Researcher: The target is a DUF4936 domain-containing protein from Burkholderiales, possibly a single domain of it: MQMSQQWFIYYRIRAEDQAEVIQAVRAFQSALCERWPGLMAQVLRRADRQSELLTLMETYEFEPDRVADDPAWSAGGLPRDIEHAALTLAPWLQSARHTEEFVPCV

The starting nanobody, numbered sequentially along its chain, is: QVQLVEYGGGSVQAGGYLRLSCVASGSTFSSYDFGWYRQAPGKERELVASISNLGTTNYADSVKGRFTISRDNAKNTVYLQMNSLKPEDTAVYYCAAIPGGPPGTDYWGQGTQVTVSS

Modeller: All structures and binding changes here are computed predictions, not laboratory measurements.

Researcher: The first trial is P99→L, in the binder's CDR3 loop. Is it predicted to strengthen or weaken binding?

Modeller: To weaken it. Leucine frees the backbone from proline's ring and adds a larger greasy side chain. Neither version can be placed reliably on the target, so contacts cannot explain the drop. The starting design remains the running best.

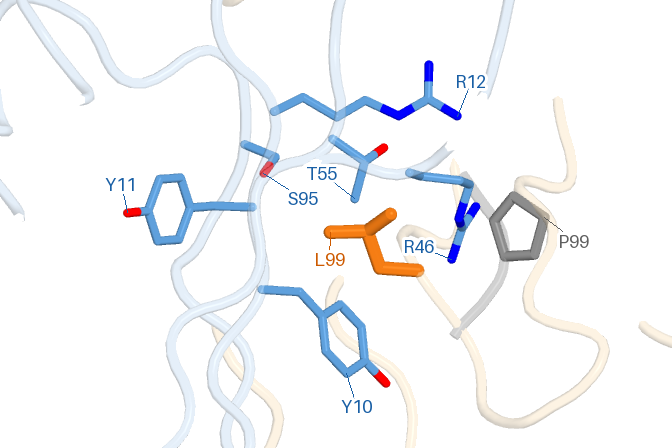
P99→L near target Y10, R12 and R46, with the old side chain in gray, the new one in orange and target residues in blue. Each close-up shows one of several predicted models, with close polar atoms joined by dashes; the discussion ignores those that don't recur across predictions.

Researcher: Does S52→I/T105→Q/D106→Y, spanning CDR2 and CDR3, lose affinity?

Modeller: Yes, predicted affinity falls. All three side chains grow and a negative charge disappears, but the binder still has no settled position, so I cannot single out a cause. The swaps are dropped.

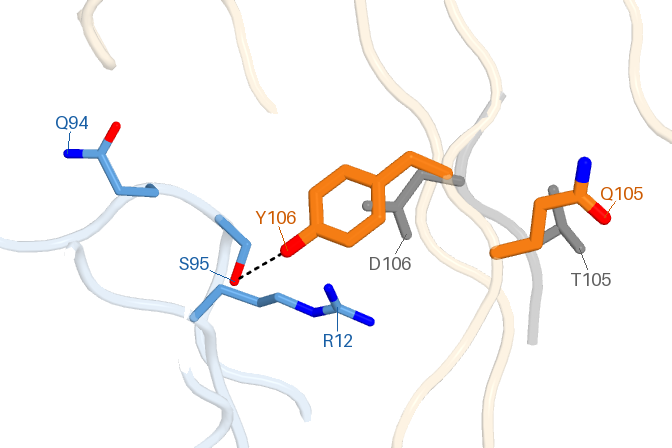
D106→Y and T105→Q near target R12, Q94 and S95, with the old binder laid onto the new pose.

Researcher: I'm considering ordering P103→Y, in CDR3. Should it bind better or worse than the running best?

Modeller: Far better, by prediction, and it becomes the running best. The binder now takes a defined pose, with its CDR3 against target Y10, R12, R46 and M57. The tyrosine itself only grazes target R46, which seems too little to explain the gain. Removing proline's backbone restraint may let its neighbours settle into place.

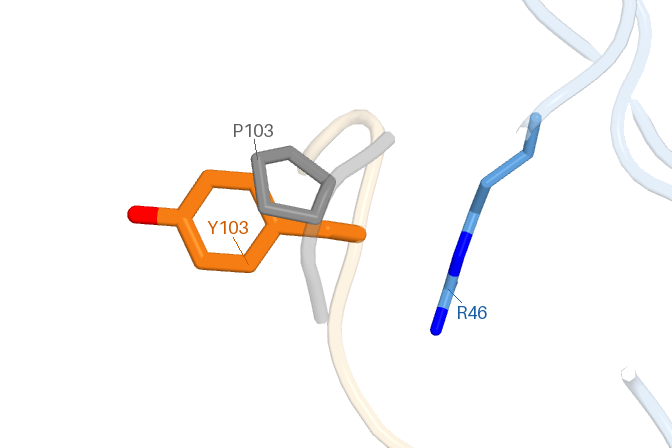
P103→Y beside target R46.

Researcher: Summarise what G100→K/P102→R/Y103→N, all in CDR3, does to binding.

Modeller: Predicted binding is greatly reduced, and the defined pose is gone. In the running best, binder G100 makes a backbone hydrogen bond to target Y10, and binder P102 rests against target Y10 and M57. Long positive side chains may suit that aromatic and greasy patch poorly, though the tyrosine is lost too and could share the blame.

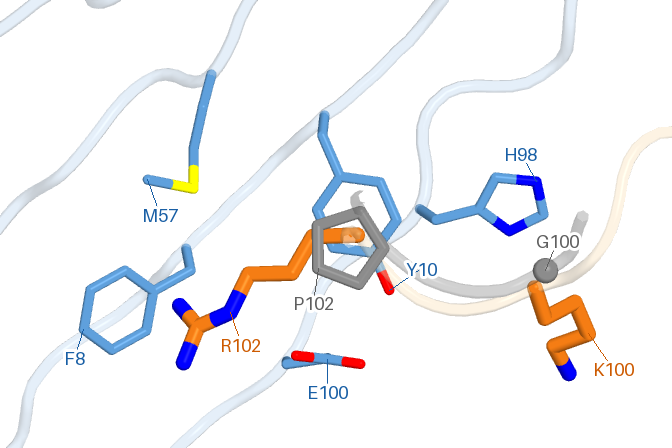
P102→R and G100→K near target F8, Y10, M57, H98 and E100.

Researcher: Is T105→D, in CDR3, expected to strengthen or weaken binding?

Modeller: To weaken it, so the threonine stays. It has no consistent contact, whereas the aspartate forms a salt bridge with target R46 and lies against target Q50. Binder D106 also gains a hydrogen bond to target S51, while framework residue E44 loses contact with target E16. These changes look mostly favorable and don't explain the decline.

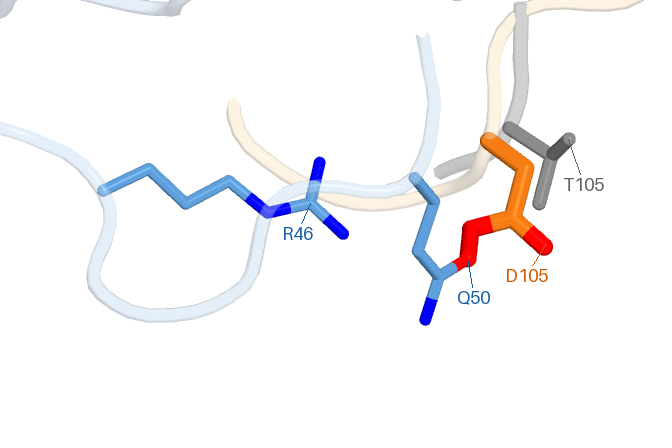
T105→D beside target R46 and Q50.

Researcher: Does D33→N/G101→R/G104→Y, in CDR1 and CDR3, cost affinity?

Modeller: Yes, a great deal of predicted affinity, along with the pose. In the running best, binder D33 hydrogen-bonds to target H98, binder G101 brushes target Y10 and R12, and the backbone of binder G104 hydrogen-bonds to target R46. Glycine allows tight turns and close approach, which bulky replacements may prevent. Neutralising the aspartate could matter as well.

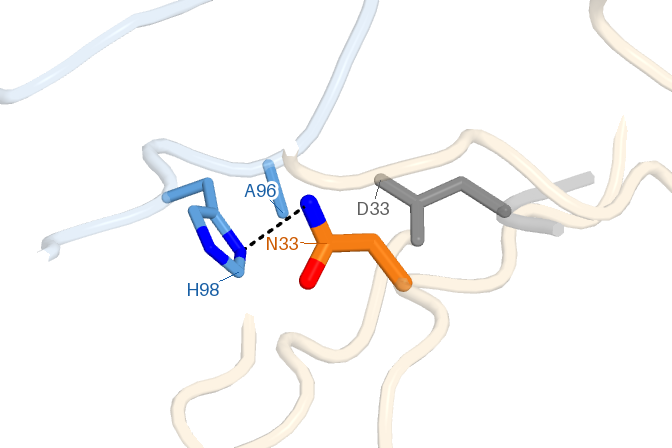
D33→N beside target A96 and H98.

Researcher: If I order G101→N/Y103→D/G104→K, should I expect better or worse binding than the running best?

Modeller: Much worse; the prediction no longer finds a dependable placement. The same two CDR3 glycines are replaced, and the lysine brings positive charge to the position that bonds with target R46. Crowding or repulsion is plausible, but the binder's tyrosine goes as well, so the effects can't be separated.

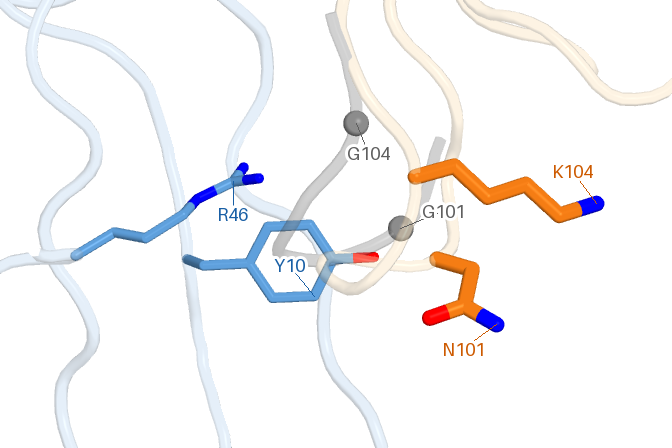
G104→K and G101→N near target Y10 and R46.

Researcher: What is the binding consequence of S52→T/Y103→F/D106→S?

Modeller: Sharply reduced predicted binding, with no clear pose. Two swaps are conservative: threonine adds a methyl where binder S52 skims target A96 and H98, and phenylalanine lacks only tyrosine's hydroxyl. The third removes the aspartate that makes a salt bridge with target R12. That is a natural suspect, though this trial doesn't isolate it.

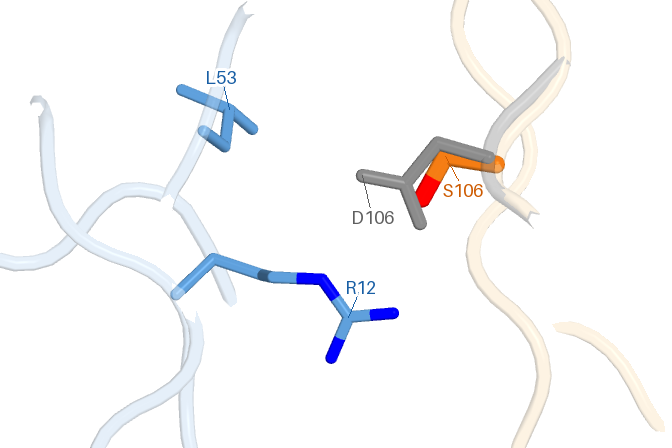
D106→S near target R12 and L53, with the variant laid onto the earlier design's pose.

Researcher: Is D106→A alone predicted to strengthen or weaken binding?

Modeller: To weaken it severely. Alanine has no carboxylate to pair with target R12, and the whole pose becomes uncertain. A single swap shows that this design depends on the aspartate, whether through that pairing or through its influence on the loop's shape.

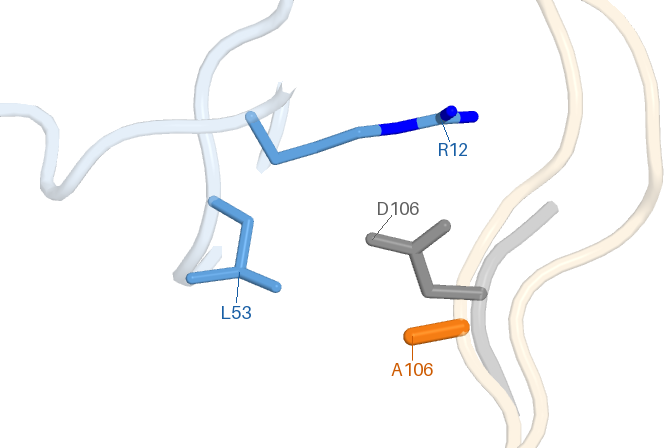
D106→A near target R12 and L53.

Researcher: Does D106→Y alone lose affinity?

Modeller: Yes, the modelled loss is again large, and the binder has no firm placement. Tyrosine offers a broad ring and a hydroxyl, but cannot form aspartate's salt bridge with target R12. With both small and large neutral replacements faring badly, charge looks more relevant than size. Binder D106 stays.

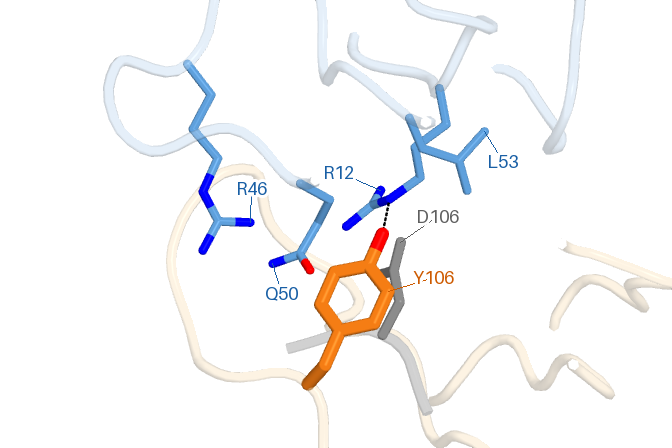
D106→Y near target R12, R46, Q50 and L53.

Researcher: Would G100→R/G101→P/Y103→H be a better or worse binder to order than the running best?

Modeller: Far worse in the prediction, which cannot settle on a pose. Arginine adds bulk where the binder's backbone bonds to target Y10. Proline stiffens the next position, beside target R12, and removes a backbone hydrogen-bond donor. Histidine replaces the tyrosine by target R46. Any of these could disturb the loop.

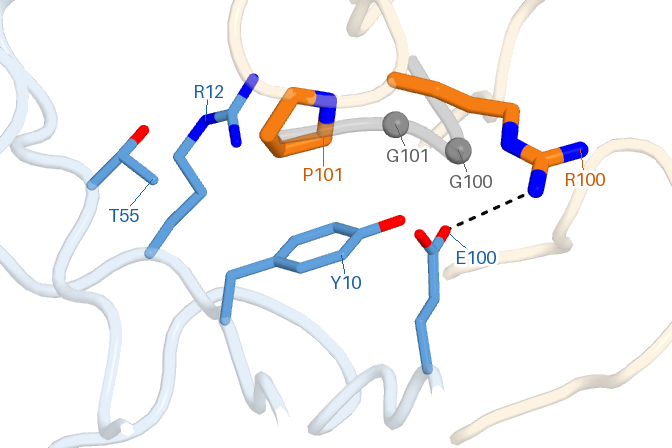
G100→R and G101→P near target Y10, R12, T55 and E100.

Researcher: Sum up the effect of P102→S/Y103→W/D106→Y on binding.

Modeller: Expected binding is heavily reduced, and the placement becomes unreliable. Serine removes the proline ring lying against target Y10 and M57, and tryptophan enlarges the side chain near target R46. Since D106→Y is already damaging alone, this says little about the other two swaps.

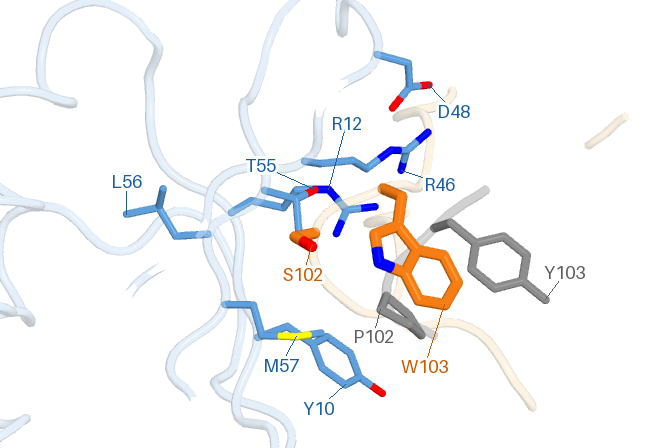
Y103→W and P102→S near target Y10, R46 and M57, with the variant laid onto the earlier design's pose.

Researcher: Is N58→T/P99→I/D106→V predicted to strengthen or weaken binding?

Modeller: To weaken it greatly, leaving no trustworthy pose. Binder N58, in CDR2, has no lasting contact to lose, and binder P99 only just reaches target R12. Valine removes the charge that pairs with that arginine, which fits the earlier losses at binder position 106, although the other swaps may contribute.

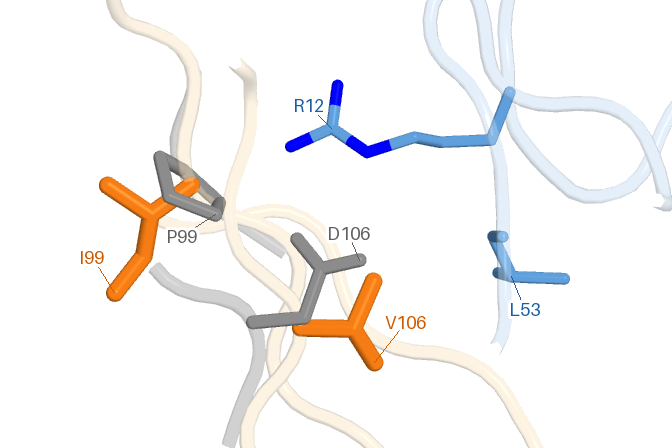
D106→V and P99→I near target R12 and L53, with the variant laid onto the earlier design's pose.

Researcher: Does G100→A, in CDR3, lose affinity?

Modeller: No, it gains predicted affinity and becomes the running best. Alanine keeps glycine's backbone hydrogen bond to target Y10. The backbones of binder P99 and G101 now bond to target R12, and binder T105 bonds to the backbone of target Q50. The methyl may steady the loop in a useful shape without crowding it.

Meanwhile, binder E44 loses contact with target E16, and binder D106 gives up its salt bridge with target R12. That bridge is therefore dispensable here, perhaps because the loop's backbone now holds the arginine.

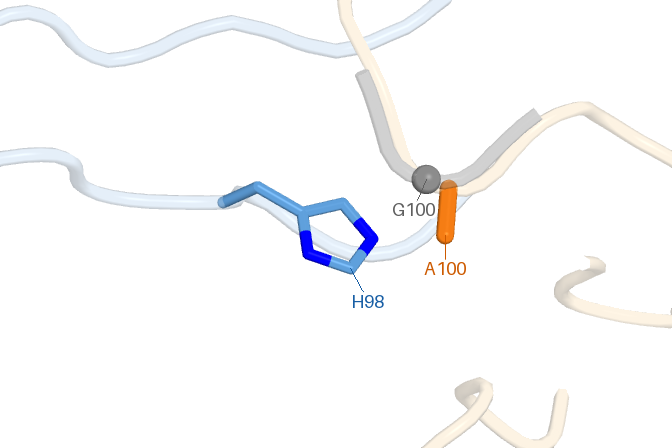
G100→A with target H98.

Researcher: I'm weighing an order for S52→T/T56→S/T105→D on top of that. Is it expected to bind better or worse?

Modeller: Better, and all three swaps enter the running best. In CDR2, binder T52 sits against target H98, which serine hardly reached, while position 56 has no regular contact either way. Binder D105 trades threonine's hydrogen bond to target Q50 for a salt bridge with target R46. Binder Y103 now leans on that arginine too, and binder D106 shifts its packing from target S51 to L53.

No single swap earns the credit. T105→D made the same bridge earlier and lowered predicted binding, so either its value depends on its surroundings or the CDR2 swaps supply the gain.

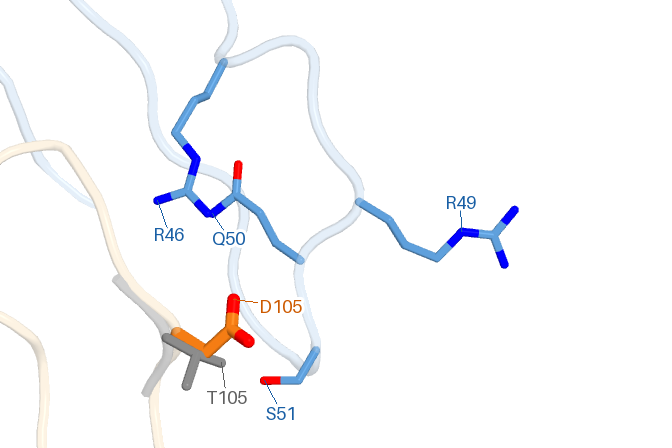
T105→D near target R46, R49, Q50 and S51.

Researcher: Summarise the consequence of P102→S by itself.

Modeller: Reduced predicted binding, so the proline stays. Serine still touches target Y10 and adds a backbone hydrogen bond to it, but loses proline's packing on target M57 and backbone bond to target R46. Binder T52 also leaves target H98, and binder P99 loses its bond to target R12.

Other contacts appear, including binder L47's backbone bond to target Q94 and the restored bridge between binder D106 and target R12, without making up the difference. Proline's rigid, nonpolar ring probably both fills this spot and positions the loop.

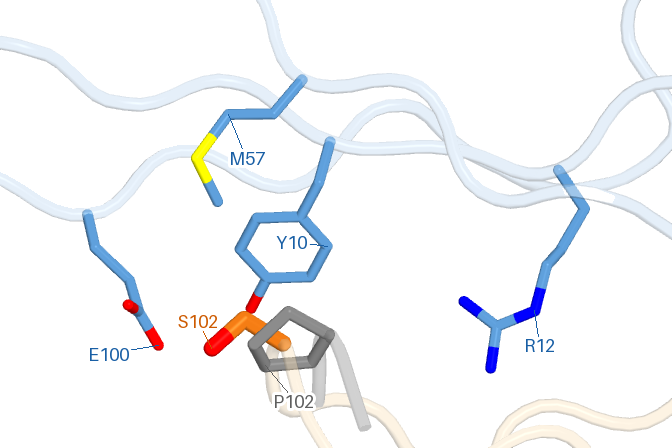
P102→S near target Y10, R12, M57 and E100.

Researcher: Is P102→H/G104→L/D106→W predicted to strengthen or weaken binding?

Modeller: To weaken it drastically, with the pose no longer resolved. In the running best, binder P102 and G104 both make backbone bonds to target R46, while binder D106 nestles against target E52 and L53 and hydrogen-bonds with target S51 and L53. Three bulkier side chains probably disrupt this close fit, though their separate shares are unknown.

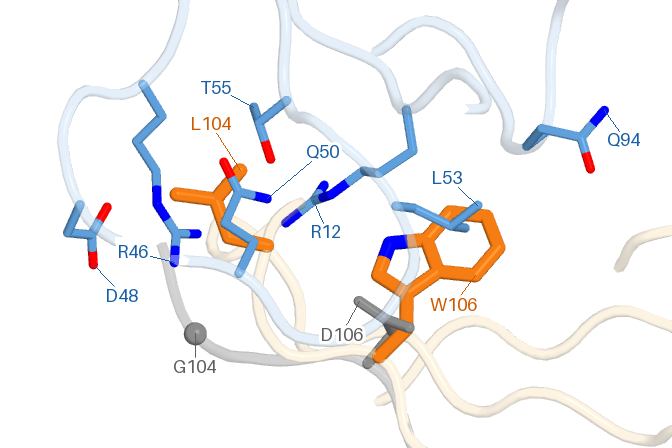
D106→W and G104→L near target R12, R46, Q50 and L53, with the variant laid onto the earlier design's pose.

Researcher: Which design is best overall?

Modeller: The one carrying S52→T/T56→S/G100→A/P103→Y/T105→D. It is predicted to bind far better than the start, with moderate confidence in its interface. Its sequence is: QVQLVEYGGGSVQAGGYLRLSCVASGSTFSSYDFGWYRQAPGKERELVASITNLGSTNYADSVKGRFTISRDNAKNTVYLQMNSLKPEDTAVYYCAAIPAGPYGDDYWGQGTQVTVSS

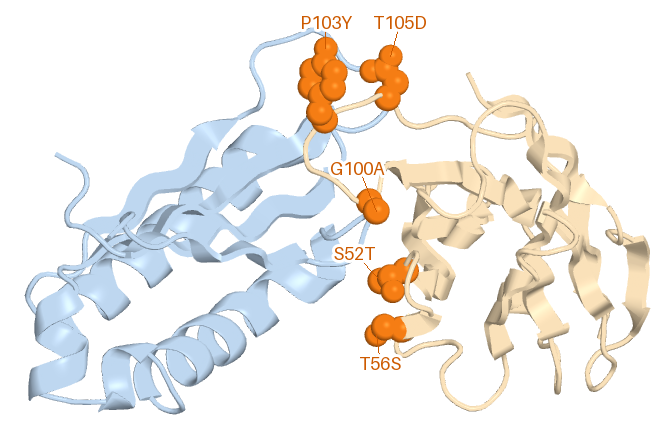
The whole final complex, with the target in pale blue, the binder in pale orange and side chains that differ from the start as orange spheres.

Researcher: What does this target want from a binder?

Modeller: The predictions favor a compact CDR3 whose backbone hydrogen-bonds to target Y10 and R12, on a strand, and R46, in a loop. On the binder, that means small residues at 100, 101 and 104, with alanine preferred to glycine at 100, and proline at 102 against target Y10 and M57. Tyrosine suits 103, beside target R46, while an aspartate at 105 can pair with that arginine but is not helpful in every setting. Aspartate is favored at 106, against the target's S51 to L53 stretch.

Around that loop, binder D33 and T52 meet target H98. In the framework, Y37 and L47 meet target Q94, E44 and R45 form salt bridges with target R14 and E52 respectively, and W108 covers target E52 and L53.

The predictions argue against replacing binder D106 with a neutral residue or P102 with serine. Bulky or positive side chains in the middle of CDR3 also fare poorly, though only combined swaps support that. An added salt bridge alone is no guarantee of better predicted binding.